A glutamate sits in one of the target's helices, directly after another glutamate and about a turn from a pair of valines, so that negative charge and greasy surface lie side by side. The target is a serine protease inhibitor of the potato inhibitor I family from Salvia divinorum, and the binder is a nanobody of 124 residues.

Target sequence: MQSSVDQLICRGKTSWPELLMKNGEEAAVVIESENPFVRAMVIKEGTPVSYIFSCNRVLVVVNECGNVISIPVVG

Starting nanobody: QVQLVESGGGLVQAGGSLTLSCVASGRTSSTRAMGWFRQAPGKEREFVAAITWSFGRTNYADSVKGRFTISRDDAKNTVYLQMNSLKPEETAVYYCAARERGSGGGFYEGFKYWGQGTQVTVSS

This is the structural model for those sequences.
Amino acid sequence: MQSSVDQLICRGKTSWPELLMKNGEEAAVVIESENPFVRAMVIKEGTPVSYIFSCNRVLVVVNECGNVISIPVVG
Amino acid sequence: QVQLVESGGGLVQAGGSLTLSCVASGRTSSTRAMGWFRQAPGKEREFVAAITWSFGRTNYADSVKGRFTISRDDAKNTVYLQMNSLKPEETAVYYCAARERGSGGGFYEGFKYWGQGTQVTVSS
């Protein structure tokens, strides 16, 4: 039981505050290089997204210039 | 289209150093990252190091951290891999690779452009 709860905790680095205002496609490269268990997806501000939490997903939200506007986190 | 040409490979004694270069002709602002991979005989190609172009963030395979350094010279469209304290198991063909805008896929799959490789041989 306790190990099953531990397996629900996302593995590896889960937040990239240092990528704020950086190029979003380069940010996605960094995220995937630093956590092999996630896929980083670049999306524009306002894109509808699922509310279902995922340990394997990092959304990289960018403005029209392609720059990261919120801290990328696992979820 | 970016074209990648590696140089600097050769024979070196264990514990020695070597610098690889990769000239990226046709590189533009669409290039997001460049890096190095290697393939030893009978083994799968493995990641070595990468650098993002616009803000220079580096990443290294655990096996080379502290010994290898990736860098870039934007004016020369060149990426370098400084390899120090080389070990015999690092004998391999080293490939320069690039990710372009919109490559998609996972980290390794997004490197779509490759050079022909340069041989590094580390003798004991």

Nothing here is measured: every structure and outcome is a computed prediction. Residues are numbered sequentially along each chain, without an antibody numbering scheme. Each round mutates the best nanobody so far, called the template, and is judged against it.

Round 1 combines T52K and W53R in CDR2 with F107V in CDR3. The starting nanobody has no reliable placement on the target, so the old residues have no known partners. The modelled interaction gets weaker. The variant also lacks a dependable pose, leaving no contacts to explain the loss.

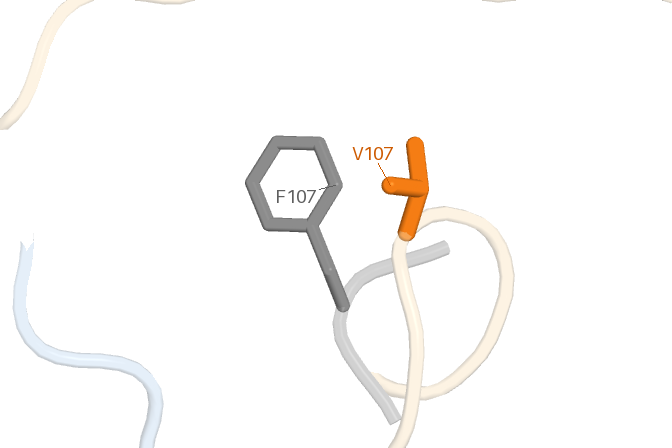
F107V, with no target residue near enough to draw; in all close-ups the old side chain is gray, the new one orange and target residues blue. Here and below, any dashes link polar atoms that lie close in one sampled model; the text follows the consensus of the predictions, so the two can differ.

Round 2 changes each binding loop: T31I in CDR1, F55G in CDR2 and S103P in CDR3, again at positions without assigned contacts. The result is a weaker modelled interaction. The nanobody remains unplaced, and no single mutation can be blamed.

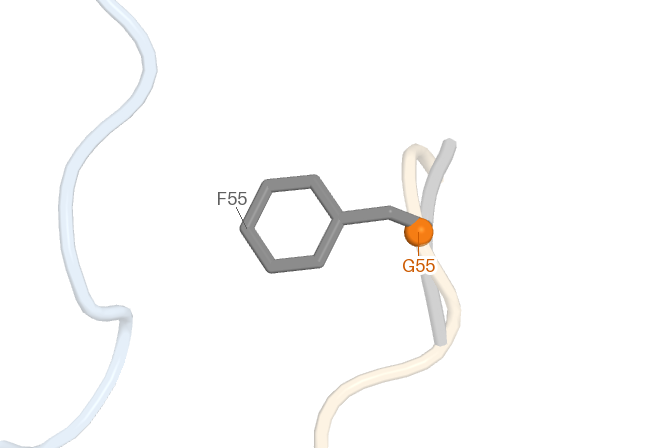
F55G, with no target residue within drawing distance.

In round 3, G102D and G106R put charges on two CDR3 glycines whose partners are unknown. The modelled interaction weakens again. Replacing glycine restricts a loop's shapes, but without a trustworthy pose that explanation is only a guess.

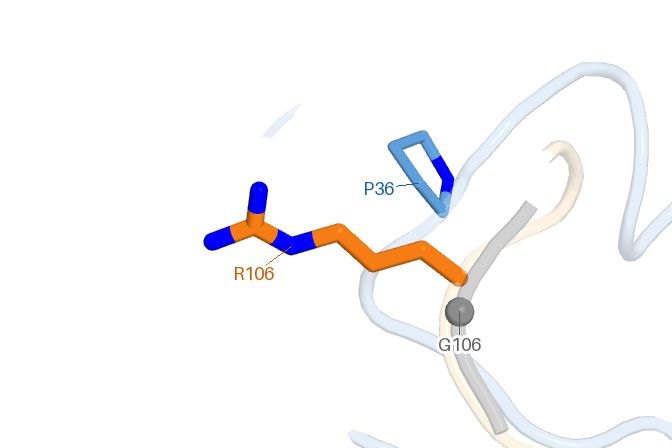
G106R with the target's Pro36.

Round 4 tries T52S alone, removing a methyl group from a CDR2 threonine with no established contacts. This too weakens the modelled interaction. Neither design docks convincingly, so the comparison says little about the position.

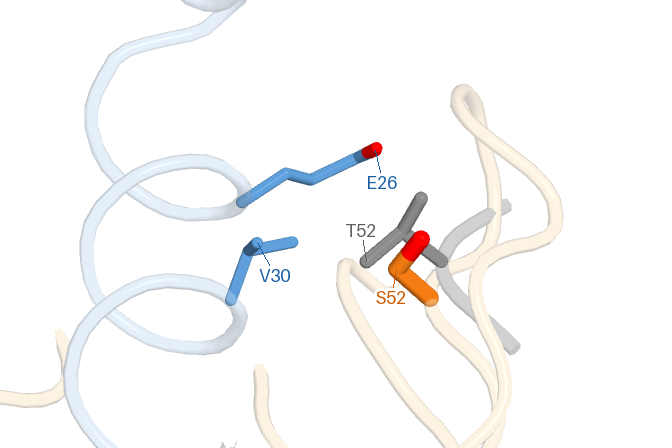
T52S with the target's Glu26 and Val30.

Round 5 makes S54K, replacing another CDR2 residue that has no known partner. The modelled interaction becomes far stronger, and this variant is the new template. A credible pose appears, with Lys54 making a backbone hydrogen bond to the target's Glu26, the glutamate described at the outset. The lysine forms no salt bridge, so any benefit from its charge is probably a general attraction to this acidic helix.

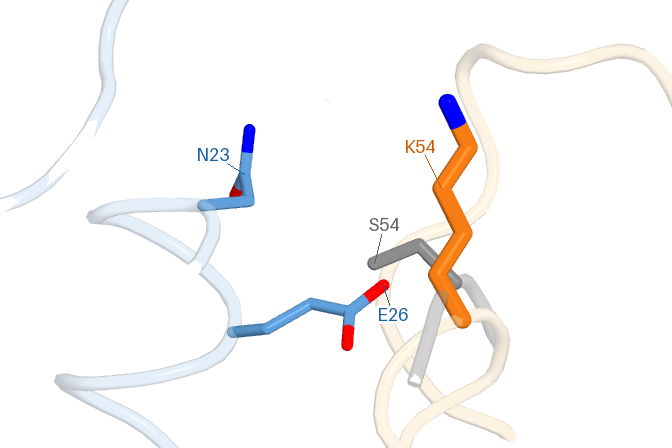
S54K with the target's Asn23 and Glu26.

Round 6 applies T52S to this template, where Thr52 rests against the target's Glu26 and Val29. The modelled interaction is much weaker, and the pose becomes unreliable. In this setting, the threonine's methyl group may supply packing that the interface cannot spare.

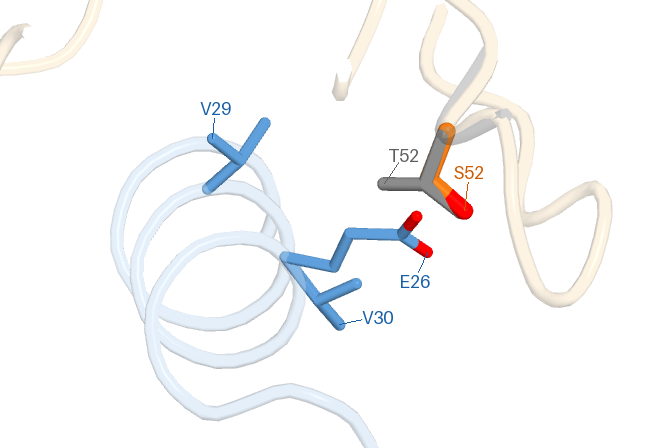
T52S with the target's Glu26, Val29 and Val30.

Round 7 tests R99K in CDR3, where the arginine lies against the target's Val29. The modelled interaction weakens sharply, and the nanobody loses its clear placement. Lysine keeps the positive charge, so the likelier difference is shape: arginine ends in a broad, flat group that can cover a valine.

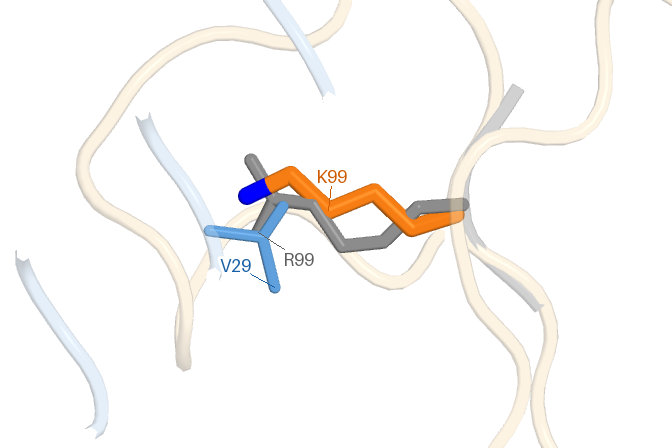
R99K with the target's Val29.

Round 8 brings together R32L, W53S and F55I. The binder's Arg32 contacts the target's Asn23, Glu25 and Glu26, forming a salt bridge with Glu25, while Trp53 only grazes Glu26. Phe55 covers Leu19, Lys22 and Val30 and makes a backbone hydrogen bond to Glu26. The modelled interaction gets stronger, and all three mutations enter the template.

Leu32 now packs against the target's Glu25, Glu26 and Val29. Ser53 adds a backbone hydrogen bond to Glu26, and Ile55 keeps the phenylalanine's contacts while also packing on that glutamate. The binder's Thr52 shifts from Val29 to Val30 and gains its own hydrogen bond to Glu26. The cost is the salt bridge and two backbone hydrogen bonds, from Gly102 to the target's Glu25 and from Phe107 to its Glu32. Smaller side chains plausibly let CDR2 close around Glu26, although no one mutation can take the credit.

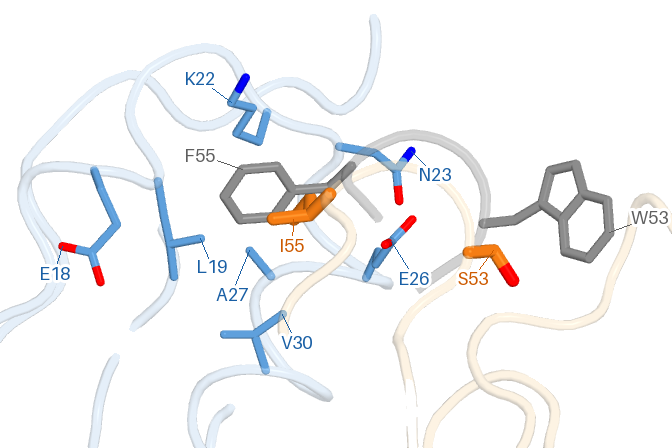
F55I and W53S with target residues including Leu19, Lys22, Glu26 and Val30.

Round 9 alters CDR3 with R99T, G105D and G106D. Arg99 sits on the target's Val29, both glycines brush its Arg39, and Gly106 also skims its Glu32. A far weaker modelled interaction follows, with no dependable pose. The mutations shorten the side chain over Val29 and push the loop's charge negative beside an acidic helix, and either effect could contribute.

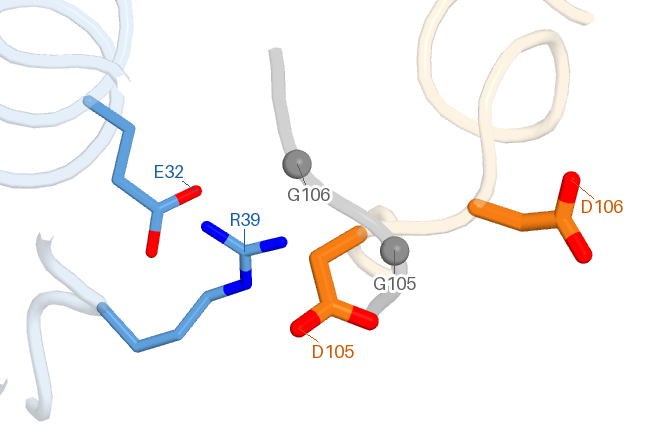
G105D and G106D with the target's Glu32 and Arg39.

Round 10 makes N59L in CDR2, where the asparagine lightly touches the target's Ser33. The modelled interaction gets much weaker. Leu59 actually packs against Ser33, so added contact is no guarantee of improvement. This spot probably suits a polar amide better than a hydrocarbon that cannot form hydrogen bonds.

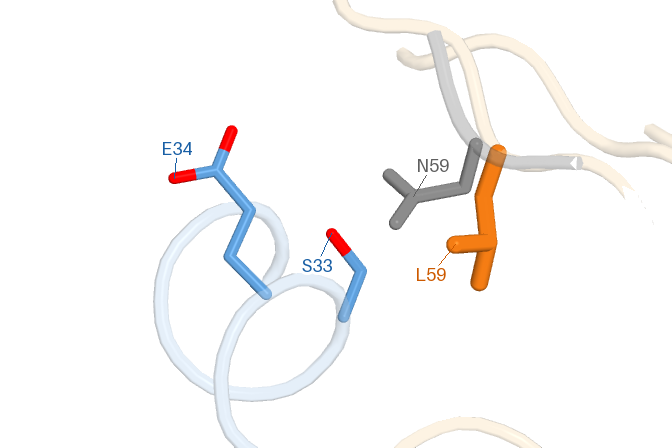
N59L with the target's Ser33 and Glu34.

Round 11 combines T52S, R57T and R99Y. Thr52 hydrogen-bonds to the target's Glu26 and packs against it and Val30, while Arg99 covers Val29. Arg57, in CDR2, packs on Glu18 and Val30 and forms salt bridges with Glu18 and Glu34, though it lies near the like charge of Lys13. The modelled interaction is essentially unchanged, and the template stays.

Ser52 keeps its hold on Glu26, Thr57 contacts Val30 and Glu34, and Tyr99 takes over on Val29. Losing the salt bridges may be offset by relief from Lys13 or by the other mutations. The tyrosine fits the idea that position 99 needs a broad, flat group.

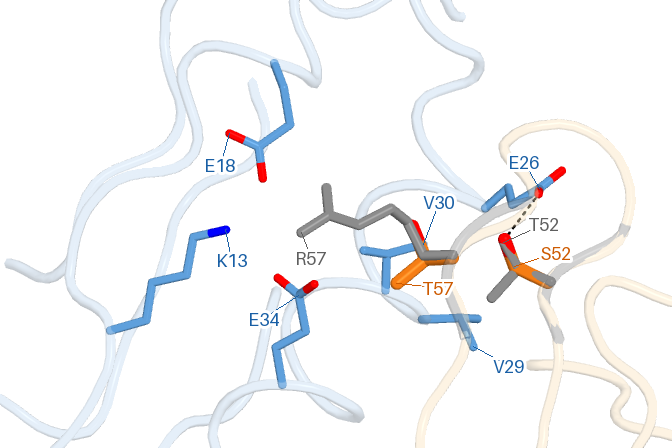
R57T and T52S with target residues including Glu18, Glu26, Val30 and Glu34.

Round 12 takes G106D by itself, at the glycine that skims the target's Glu32 and Arg39. The modelled interaction falls off steeply. Asp106 stays marginally in touch with Glu32 and loses Arg39. Repulsion between the two acids is a likely cause, as is lost glycine flexibility, and this mutation may account for much of round 9.

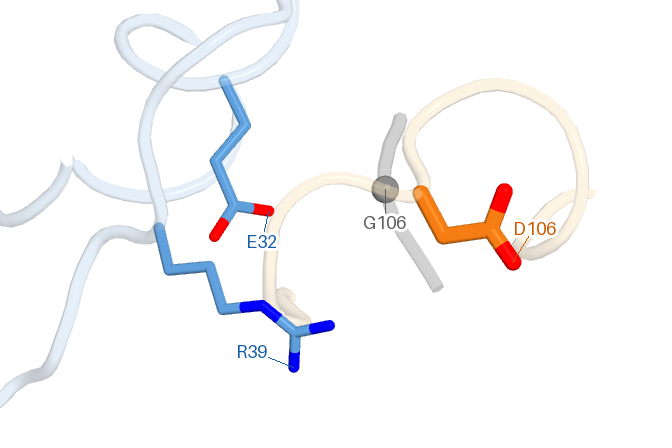
G106D with the target's Glu32 and Arg39.

Round 13 introduces two aromatics, A33W in CDR1 and R101Y in CDR3. Ala33 just reaches the target's Val29, and Arg101 lies along its Glu25. The modelled interaction is far weaker, and no reliable pose remains. Tryptophan may be too large for the alanine's space, and tyrosine removes a positive charge beside a glutamate, but the two effects cannot be separated.

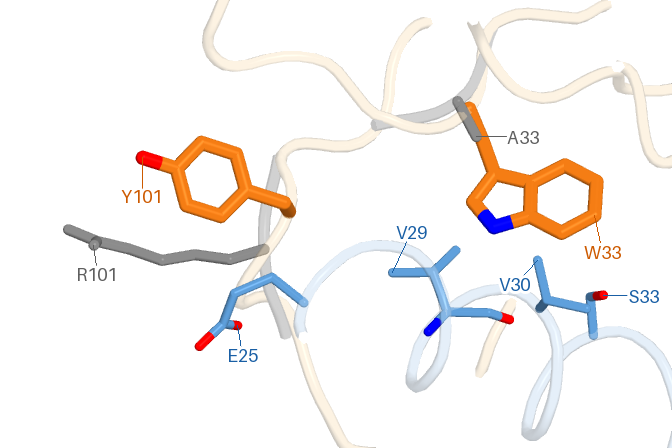
R101Y and A33W with the target's Glu25, Val29, Val30 and Ser33.

Round 14 pairs R57T with R99Y, replacing the arginine that bridges the target's Glu18 and Glu34 and the one that covers its Val29. The modelled interaction holds about level, so the template is kept. Thr57 packs on Val30 and Tyr99 on Val29, and preserving this nonpolar contact may be what matters. Comparison with round 11 also suggests that serine at position 52 now costs little.

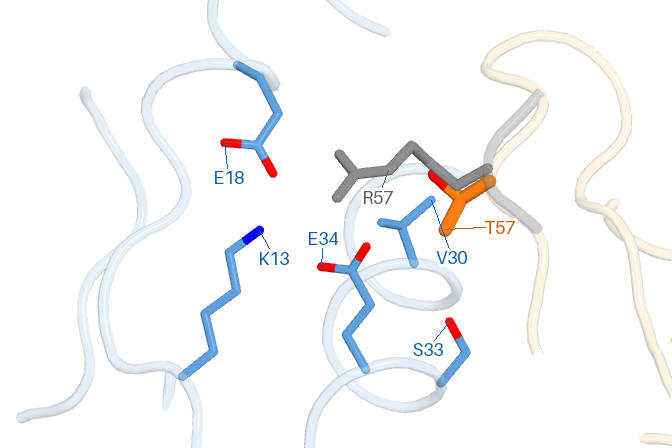
R57T with the target's Lys13, Glu18, Val30, Ser33 and Glu34.

Round 15 swaps isomers with I55L. Ile55 packs against the target's Leu19, Lys22, Glu26 and Val30, with a backbone hydrogen bond to Glu26. The modelled interaction becomes much weaker. Leu55 retains the hydrogen bond and the packing on Lys22 and Glu26, but loses Leu19 and Val30. Both phenylalanine and isoleucine reach those two residues, so filling that hydrophobic patch seems to count for more than being greasy.

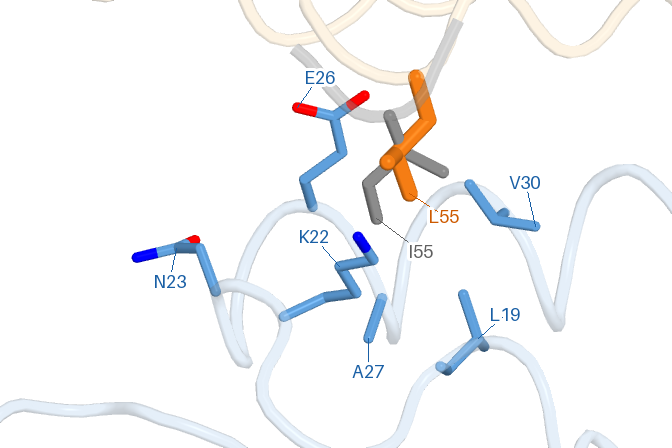
I55L with target residues including Leu19, Lys22, Glu26 and Val30.

Round 16 makes L32T and F107L. The binder's Leu32 rests on the target's Glu25, Glu26 and Val29, and Phe107 on its Val29, Glu32 and Ser33. The modelled interaction weakens greatly, and the nanobody moves to a different pose. Thr32 now meets the target's Glu32 and Ser33, with a backbone hydrogen bond to the serine, while Leu107 merely grazes Pro36 and Phe37. Shrinking two side chains around Val29 probably removes support for the earlier arrangement.

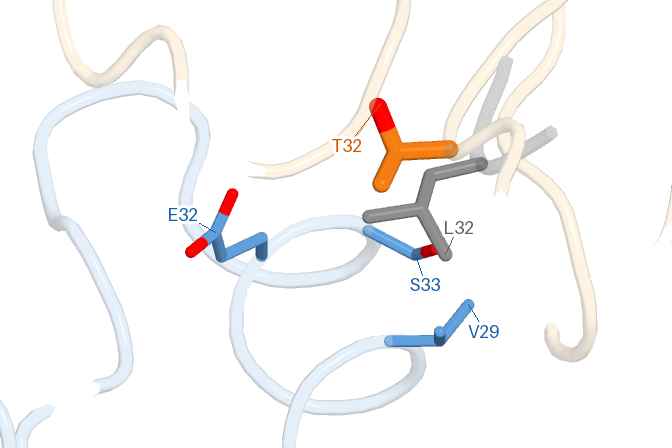
L32T with the target's Val29, Glu32 and Ser33.

Round 17 combines T31I and T52S. Thr31 has no consistent target contact, while Thr52 hydrogen-bonds to the target's Glu26 and packs against it and Val30. The modelled interaction strengthens, and both mutations join the template.

Ile31 still has no steady partner, Ser52 keeps the Glu26 contacts but leaves Val30, and the binder's Arg101 gains a salt bridge with the target's Glu25. The pair may act indirectly by adjusting the loops, though neither is tested alone on this template. T52S is costly in round 6 and acceptable here, perhaps because position 52 now works through a hydrogen bond that either side chain can make.

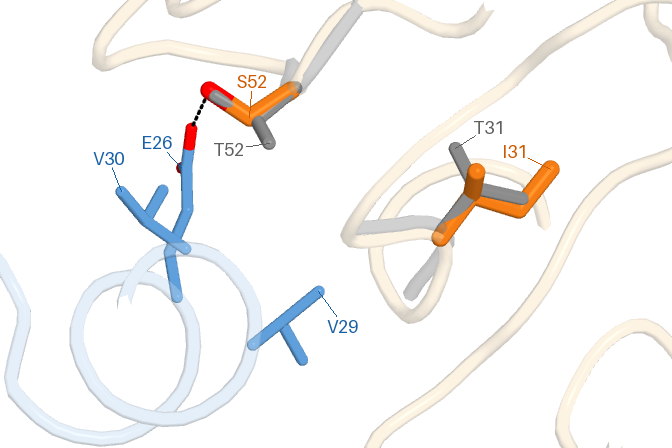
T52S and T31I with the target's Glu26, Val29 and Val30.

Round 18 tests R57L. Arg57 still packs on the target's Glu18 and Val30 and bridges Glu18 and Glu34, close to Lys13. The modelled interaction gets far weaker, and the pose is no longer dependable. Since threonine is tolerated alongside R99Y on the previous template, lost charge may not be the whole explanation. A purely nonpolar side chain probably fits poorly among these charged neighbours.

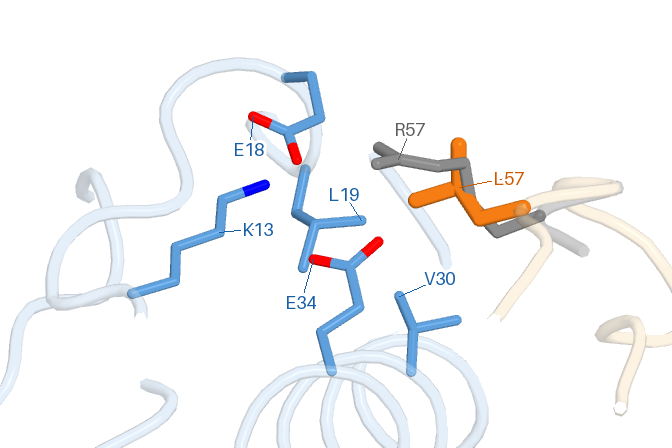
R57L with the target's Lys13, Glu18, Leu19, Val30 and Glu34.

The best design overall comes from round 17 and carries T31I, R32L, T52S, W53S, S54K and F55I. Its modelled interaction is far stronger than the starting nanobody's, and its interface is predicted with confidence.

Final nanobody: QVQLVESGGGLVQAGGSLTLSCVASGRTSSILAMGWFRQAPGKEREFVAAISSKIGRTNYADSVKGRFTISRDDAKNTVYLQMNSLKPEETAVYYCAARERGSGGGFYEGFKYWGQGTQVTVSS

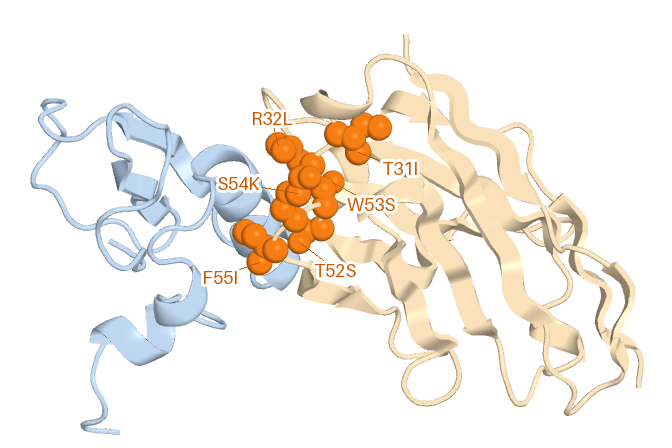
The final complex, with the target pale blue, the binder pale orange and side chains that differ from the start as orange spheres.

Above all, the predictions favor a CDR2 that wraps around the target's Glu26. A small hydroxyl side chain at binder position 52 hydrogen-bonds to it, and Ser53, Lys54 and Ile55 add backbone hydrogen bonds. Lysine at 54 is the single change that first yields a credible pose. Position 55 needs a hydrophobic shape that reaches the target's Leu19, and in the final design isoleucine also contacts Lys22 and Ala27.

The target's Val29 is the other centre, covered by the binder's Leu32, Phe107 and a broad side chain at 99, either arginine or, alongside Thr57, tyrosine. At the edges, the predictions favor polar partners: Arg101 for the target's Glu25, Arg57 for its Glu18 and Glu34, and Asn59 for a hydrogen bond to the backbone of its Ser33. Gly105 adds a backbone hydrogen bond to the target's Arg39.

The predictions disfavor aspartate at binder position 106, lysine at 99, and leucine at 55, 57 or 59. They also disfavor shrinking positions 32 and 107 together, or placing large aromatics at both 33 and 101.